# Varying an antibody Fv against a phage antirepressor domain

The target is a phage antirepressor N-terminal domain-containing protein from Escherichia coli; the sequence used may be just one domain of it. The site combines a helical face, neighbouring strands and the N-terminal loop.

Target sequence: MNSIAILEAVNTSYVPFNGQQIITAMAAGVAYVAMKPIVENLGMSWSTQQTKLMKQISKFNCVHMNMVAADGKLRKLLCLPLEKLSGWLFSINPEKVRA

Starting Fv: VH: EVQLQESGPSLVKPSQTLSLTCSVTGDSISNDEWSWIRKFPGNKLEYMGYISYSGSTYYHPSLKSRISITRDTSKNQYYLQLNSVTTEDTATYYCASEWVPVWGAGTTVTVSS VL: DIVLTQSPATLSVTPGDSVSLSCRASQSVYIDLHWYQQKSHESPRLLIKYASFRESGIPSRFSGSGSGTDFTLSINSVETEDFGMYFCQQVDEQPETFGGGTKLEIK

The two are predicted to dock like this:
């Protein structure tokens, strides 16, 4: 199991998208997106997708950040660089997408 | 490879401040976030809070008025202060890395007259 | 706060038995749950992180399963060094919380 890098979020933004809040942040000069809102917006299971992402940390350059989530609670969020998001979208099974 | 060692007094009088040190070896404290956790008599565990690698802190709401977590990166140490202690603060105190996690062996602090 | 309920409180077994320890959360914690072993006078030892990921150096007889609210730590063929306390920790939201523990003891 590869260890996941932990980064300090800067300039956290909450972006409305399809009635949900997408969470973005800068860390170490790179733009990141929290994956839980993305996965849930697509109608997919976060537990399942979190497990898959944690097996593919180096492929998607996954990191962890402590951030205030859309529900106002401090959480450890699993994030991808924004530039890797499209590659992740192509990698998921279309049959599991509901949104 | 990361090792944590708690140190401080084993006996503190009520109304005083409990001060503990966590010494970290095998990694820089700038590479993780660092927490304090305590185990009460009766084996209940309470997460007290953490300090991030940038120095930002989170504190358990029930402790927020009395707790302070600080660090000294040059000594590779971080610290717990708990003000105005009572006998209900008697516990074994652990330091731990937040993200691995790895725990110290704990230090028992008794609050008594 | 998220309450973690571990059962049973005590489990008495003979070495060689296979066992399952339960941790149930009061709300979904997804896979954000860790399992620890703690023996008397020792630091807690991380066994399983994020429900199912065995920590490096942990014997393969330990495994974790579950997601959401129901989690299981399994020990296949208990060995004498496995006796001690086992507890779960949720790391989904602050404040992080712990289960009450299960004592694994020799019959």

All structures and binding outcomes here were computed, and none was measured in an experiment. Numbering is sequential along each chain. Binder residues are marked HC (heavy chain) or LC (light chain), and unmarked residues belong to the target.

In the starting model, the LC lay against the helical face from Trp46 to Lys55, with its CDR-L3 beside the largely basic strand from Lys73 to Lys76. The HC also met that strand, along with Asn66 and the loop around Ile6 and Glu8. Each variant was built on, and compared with, the best design so far, called the parent.

## Variant 1: LC Tyr30

The first change put serine in place of LC Tyr30, a CDR-L1 residue that hydrogen-bonded to Lys36 and packed against Lys36 and Trp46. Predicted binding was improved, and the variant became the parent.

The serine gave up those contacts and hydrogen-bonded to Gln50 instead. A small polar side chain may let this loop sit more comfortably against the helix.

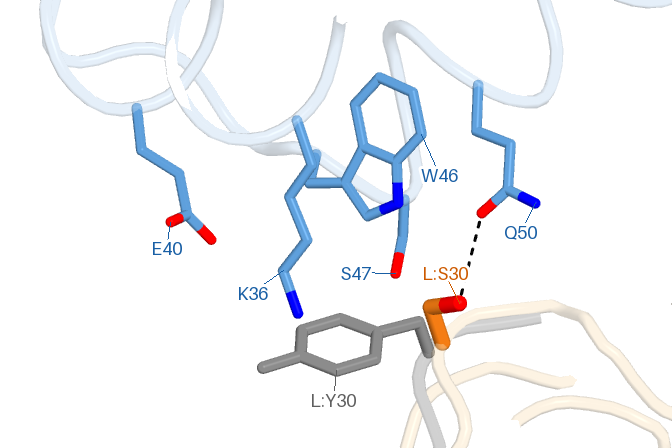
Serine in place of LC Tyr30 near Lys36, Trp46 and Gln50, with the old side chain gray, the new one orange and target residues blue. Each close-up shows one of several predicted models, with close polar atoms joined by dashes; some don't hold up in repeat predictions, and the text doesn't count them.

## Variant 2: HC Tyr50 and LC Ile31

This variant had histidine in place of HC Tyr50 in CDR-H2, and valine in place of LC Ile31 in CDR-L1. The tyrosine had hydrogen-bonded to Asn66, while the isoleucine had rested on Ser47, Gln50 and Thr51. The result was a large predicted loss, and the parent stayed.

The model could not place the Fv with confidence. Both replacements are smaller and may have fallen short of their partners, but their effects could not be separated.

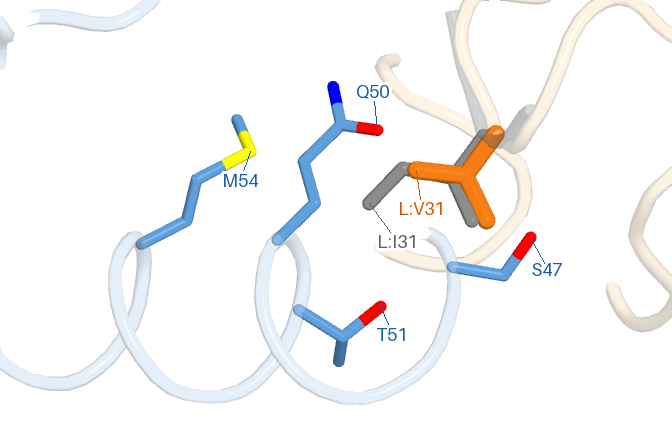
Valine in place of LC Ile31, with Ser47, Gln50, Thr51 and Met54.

## Variant 3: HC Ser52

Aspartate went in place of HC Ser52, which hydrogen-bonded to Glu8 from CDR-H2. By the model, this variant was much less likely to bind, and it was dropped.

No reliable arrangement of the complex emerged. The probable cause was repulsion, since a hydroxyl able to donate a hydrogen bond to Glu8 had become another carboxylate.

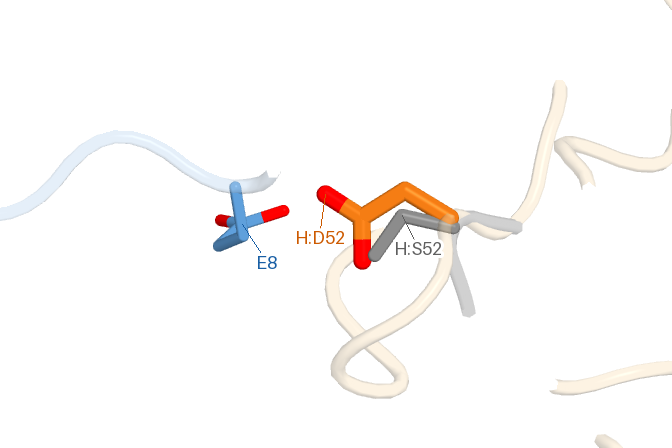
Aspartate in place of HC Ser52 beside Glu8, laid onto the parent's pose.

## Variant 4: HC Glu33 and HC Trp99

Here aspartate stood in place of HC Glu33 in CDR-H1, and serine in place of HC Trp99 in CDR-H3. The glutamate had packed against Ile6 and hydrogen-bonded to Asn66. The tryptophan had covered Ser3, Ile4 and Ala5, with a hydrogen bond to the Ile4 backbone. Together the changes were predicted to impair binding severely, so neither was kept.

The binding mode became uncertain. Aspartate may have been too short to reach Asn66, or serine may have offered the loop too little nonpolar surface, or both.

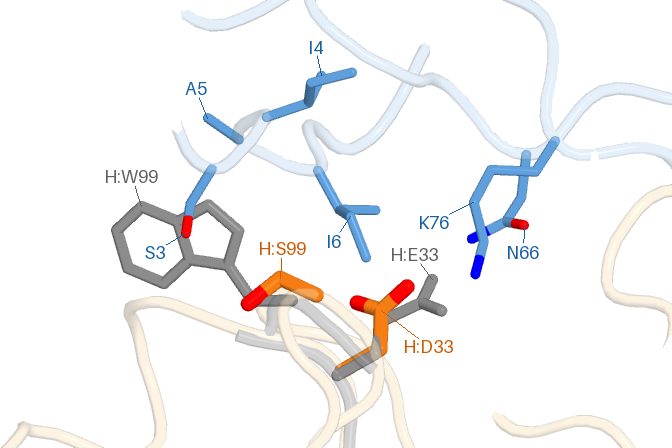
Aspartate in place of HC Glu33 and serine in place of HC Trp99, laid onto the parent's pose near Ser3 to Ile6 and Asn66.

## Variant 5: LC Ile31

Serine was tried in place of LC Ile31, which lay against Ser47, Gln50 and Thr51 on the helix. The modelled interface deteriorated sharply, and the isoleucine was retained.

The serine made only a backbone hydrogen bond with Gln50, while LC Ser30 picked up one to Lys36. These polar contacts apparently could not make up for the lost packing of a branched hydrocarbon on the helix.

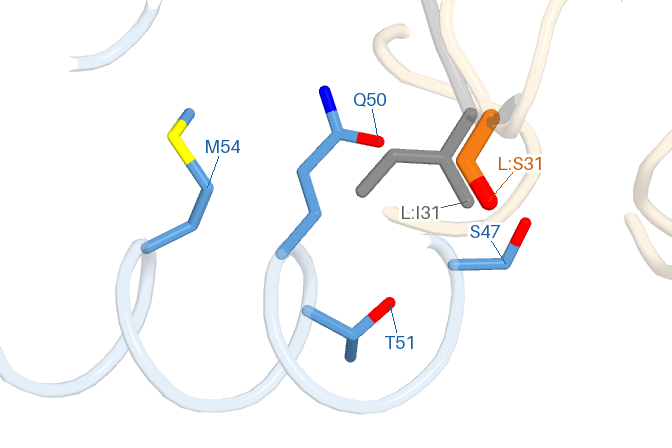
Serine in place of LC Ile31, facing Ser47, Gln50, Thr51 and Met54.

## Variant 6: LC Phe53

The next variant carried leucine in place of LC Phe53, whose ring spanned Met1, Thr51, Met54 and Lys55 from CDR-L2. This brought a predicted loss and was set aside.

Leucine reached only Lys55. Hydrophobicity alone seemed insufficient here, probably because it takes a broad, flat ring to bridge the helix and the target's N-terminus.

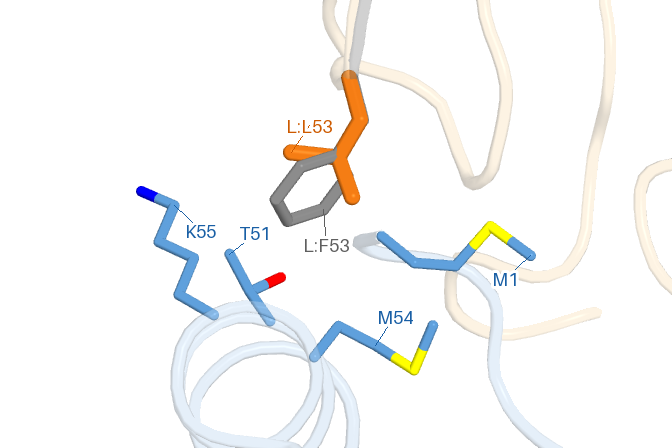
Leucine in place of LC Phe53, among Met1, Thr51, Met54 and Lys55.

## Variant 7: HC Tyr53

Serine was put in place of HC Tyr53, a CDR-H2 residue lying along Ile6, Leu7 and Glu8. The change was predicted to improve binding, and this variant became the parent.

The serine only grazed Glu8, and elsewhere LC Glu93 came close to the like-charged Asp71. Neither observation explains the gain. The bulky ring may have been crowding the N-terminal loop.

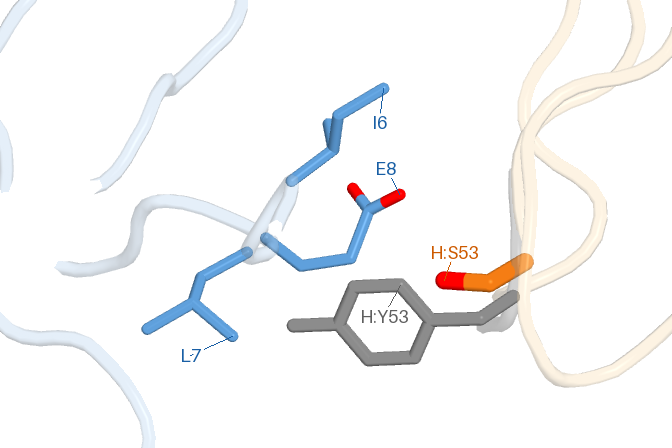
Serine in place of HC Tyr53, alongside Ile6, Leu7 and Glu8.

## Variant 8: LC Asp32

This variant had asparagine in place of LC Asp32, which hydrogen-bonded to Gln50 from CDR-L1. Predicted binding was essentially unchanged, and the aspartate stayed.

Asparagine made a hydrogen bond to the same residue. A glutamine amide can pair with either a carboxylate or another amide, so the charge probably mattered little.

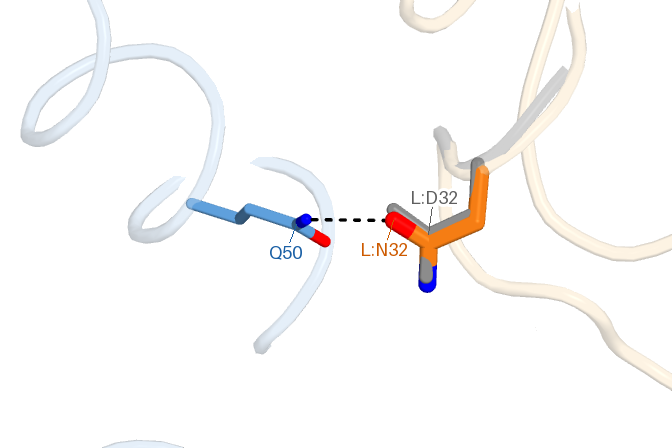
Asparagine in place of LC Asp32, next to Gln50.

## Variant 9: HC Tyr50 and LC Ser30

The changes were serine in place of HC Tyr50, which packed against Asn66 in this parent, and methionine in place of LC Ser30, which hydrogen-bonded to Gln50. A large predicted loss followed, and both were discarded.

The model found no convincing way to dock the variant. As in variant 2, HC Tyr50 had been removed, which made it a suspect. However, methionine also took away a hydroxyl and added bulk beside the helix, so the cause remained open.

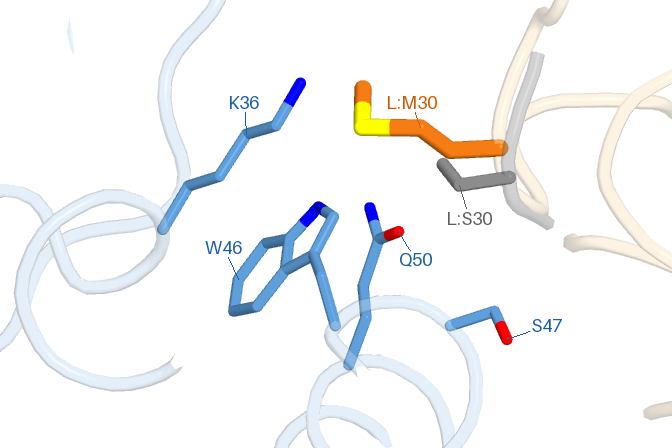
Methionine in place of LC Ser30, near Lys36, Trp46, Ser47 and Gln50.

## Variant 10: LC Tyr50 and LC Phe53

In CDR-L2, serine went in place of LC Tyr50 and valine in place of LC Phe53. The tyrosine had touched Met1, Met54 and His64, and the phenylalanine Met1, Thr51, Met54 and Lys55. The modelled interface deteriorated, so the parent was kept.

Serine just brushed Met54, valine had no persistent contact, and the framework residue LC Lys49 lost its packing on Met1. The smaller side chains probably left the methionine patch uncovered, though the share of each change was unclear.

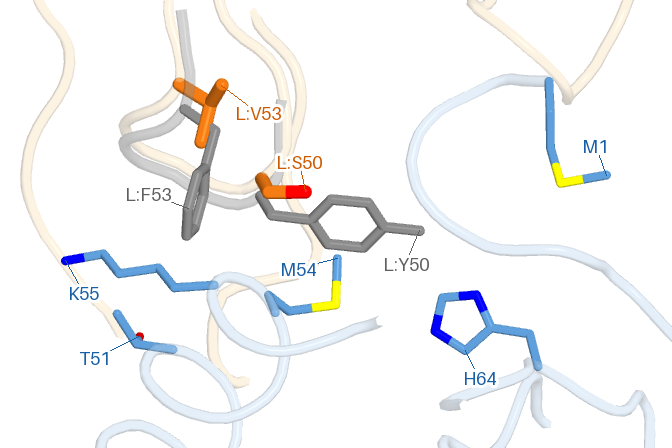
Serine in place of LC Tyr50 and valine in place of LC Phe53, with Met1, Thr51, Met54, Lys55 and His64.

## Variant 11: LC Glu93

Isoleucine was tried in place of LC Glu93 in CDR-L3. The glutamate packed against Lys73 and Arg75, formed a salt bridge with Arg75 and sat near Asp71. The model rated the variant about as likely to bind as the parent, which stayed.

Isoleucine still packed on Lys73 and Arg75, whose long aliphatic stems can accept a hydrophobic neighbour, and LC Asp92 gained a main-chain hydrogen bond with Lys76. That bond and the removal of a charge near Asp71 may have offset the missing salt bridge.

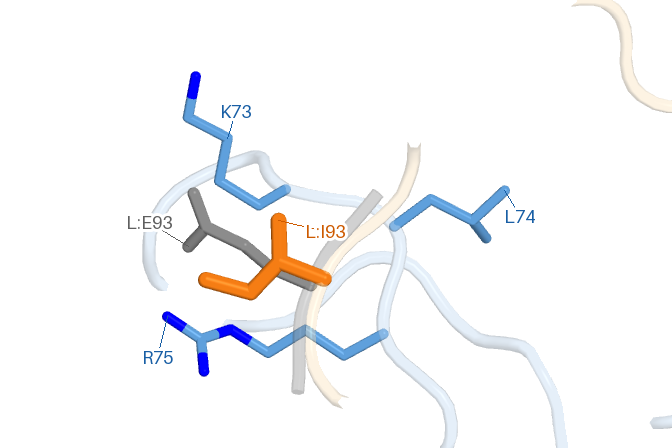
Isoleucine in place of LC Glu93, beside Lys73, Leu74 and Arg75.

## Variant 12: HC Tyr50

The only change was leucine in place of HC Tyr50, whose ring lay against Asn66. Predicted binding was greatly reduced, and the variant was rejected.

Leucine scarcely reached Asn66, and the Fv shifted on the target. HC Trp99 now touched Lys76, while HC Glu33 lost Ile6 and LC Tyr50 lost His64. The tyrosine therefore appeared to help position the whole Fv, a role that would also fit the losses in variants 2 and 9.

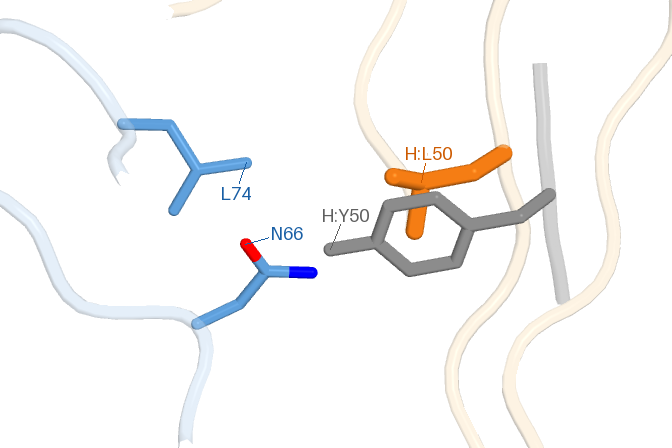
Leucine in place of HC Tyr50, near Asn66 and Leu74.

## Variant 13: LC Tyr50 and LC Phe53

Methionine went in place of both LC Tyr50 and LC Phe53. These rings shared Met1 and Met54, with the tyrosine also touching His64 and the phenylalanine Thr51 and Lys55. The pair of changes gave a large predicted loss and was not carried forward.

Both methionines packed only on Met54, and LC Lys49 again lost Met1. Flexible chains seemed a poor substitute for rigid rings, although the contacts did not explain why this pair fared worse than that of variant 10.

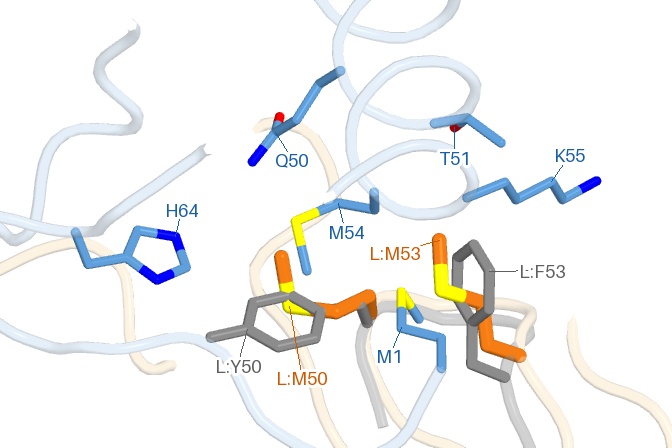
Methionine in place of LC Tyr50 and LC Phe53, with Met1, Thr51, Met54, Lys55 and His64.

## Variant 14: HC Glu33 and HC Trp99

This variant had glutamine in place of HC Glu33 and threonine in place of HC Trp99. The glutamate had packed on Ile6 and hydrogen-bonded to Asn66, and the tryptophan lay on Ser3 and Ala5 in this parent. The outcome was a predicted gain, and both changes passed into the new parent.

Glutamine preserved the glutamate's contacts, and threonine packed against Ala5 and Ile6. LC Tyr50 gained a hydrogen bond to Lys76, LC Asp92 gained a main-chain one to the same residue, and LC Glu93 was no longer close to Asp71.

Unlike the pair in variant 4, glutamine kept its reach and threonine offered a methyl group to the loop. Shedding a negative charge near the acidic Glu8 may also have helped, but neither change was tested alone.

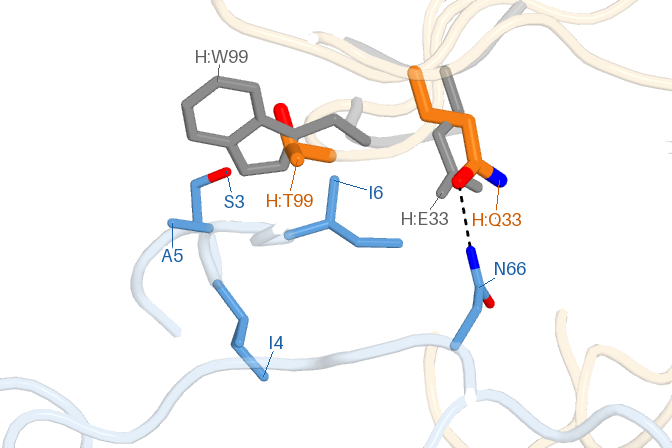
Glutamine in place of HC Glu33 and threonine in place of HC Trp99, with Ser3 to Ile6 and Asn66.

## Variant 15: LC Asp92

Glutamate was put in place of LC Asp92, which made a salt bridge with Arg75 and a main-chain hydrogen bond with Lys76 from CDR-L3. Predicted binding held about level, and the change was not adopted.

The main-chain bond survived, but the salt bridge did not. As in variant 11, an individual ion pair with Arg75 seemed dispensable, perhaps because a neighbouring acid remained.

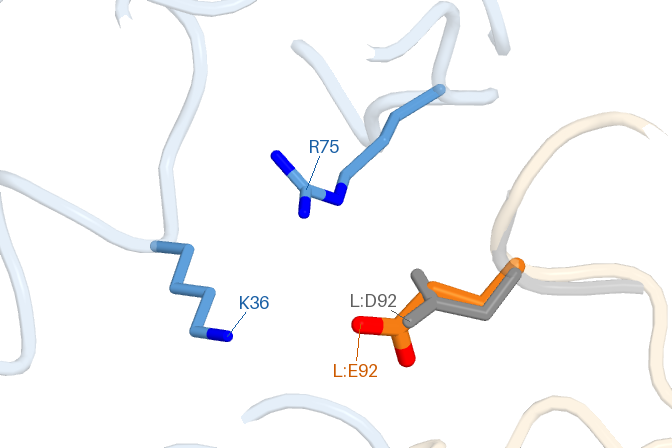
Glutamate in place of LC Asp92, with Lys36 and Arg75.

## Variant 16: HC Ser54

Lysine went in place of HC Ser54, a CDR-H2 residue that touched and hydrogen-bonded to Glu8. The modelled interface was no better or worse to speak of, so the serine remained.

Lysine packed against Glu8 but lost the hydrogen bond and formed no salt bridge. General attraction between the opposite charges may have roughly balanced that loss.

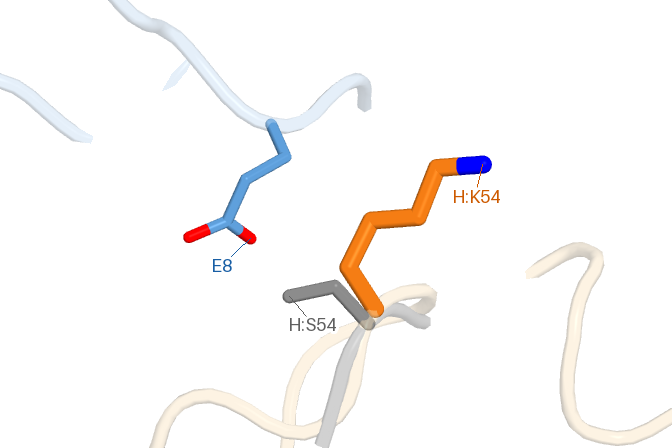
Lysine in place of HC Ser54, next to Glu8.

## The resulting design

The best design was variant 14, which differed from the start by LC Ser30, HC Ser53, HC Gln33 and HC Thr99. Its predicted binding was far better than that of the starting Fv, and its interface was modelled with confidence.

Final Fv: VH: EVQLQESGPSLVKPSQTLSLTCSVTGDSISNDQWSWIRKFPGNKLEYMGYISSSGSTYYHPSLKSRISITRDTSKNQYYLQLNSVTTEDTATYYCASETVPVWGAGTTVTVSS VL: DIVLTQSPATLSVTPGDSVSLSCRASQSVSIDLHWYQQKSHESPRLLIKYASFRESGIPSRFSGSGSGTDFTLSINSVETEDFGMYFCQQVDEQPETFGGGTKLEIK

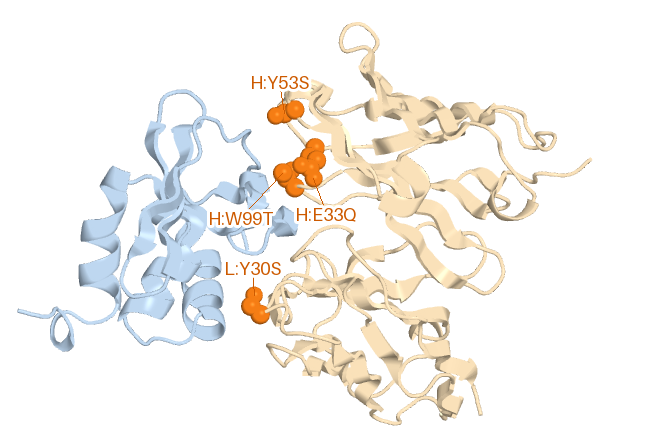
The whole final complex, with the target pale blue, the binder pale orange and side chains that differ from the start as orange spheres.

## What this target wants from a binder

On the helical face, the predictions favored shaped hydrophobic packing: LC Ile31 against Ser47, Gln50 and Thr51, and the rings of LC Tyr50 and LC Phe53 over Met1 and Met54. Beside Gln50, they favored a small hydrogen-bonding residue at LC 30 and accepted either aspartate or asparagine at LC 32.

At Asn66, they favored tyrosine at HC 50, and every variant without it fared much worse. Along the N-terminal loop they favored small, neutral residues: serine at HC 52 and HC 53, and threonine at HC 99 when paired with glutamine at HC 33. HC 54 tolerated lysine.

On the basic strand, the final model held main-chain hydrogen bonds from LC Asp92 and LC Gln94, packing by HC Tyr58 on Leu74, and a salt bridge from HC Glu98 to Lys76. The last three residues were never varied. Either salt bridge to Arg75 could be lost singly at little predicted cost.

The predictions argued against an acid at HC 52 beside Glu8, against shrinking LC Ile31, and against trading HC Tyr50 or the CDR-L2 rings for smaller or more flexible side chains. An aromatic ring was not an advantage everywhere, however: at LC 30 and HC 53, the model preferred serine to tyrosine.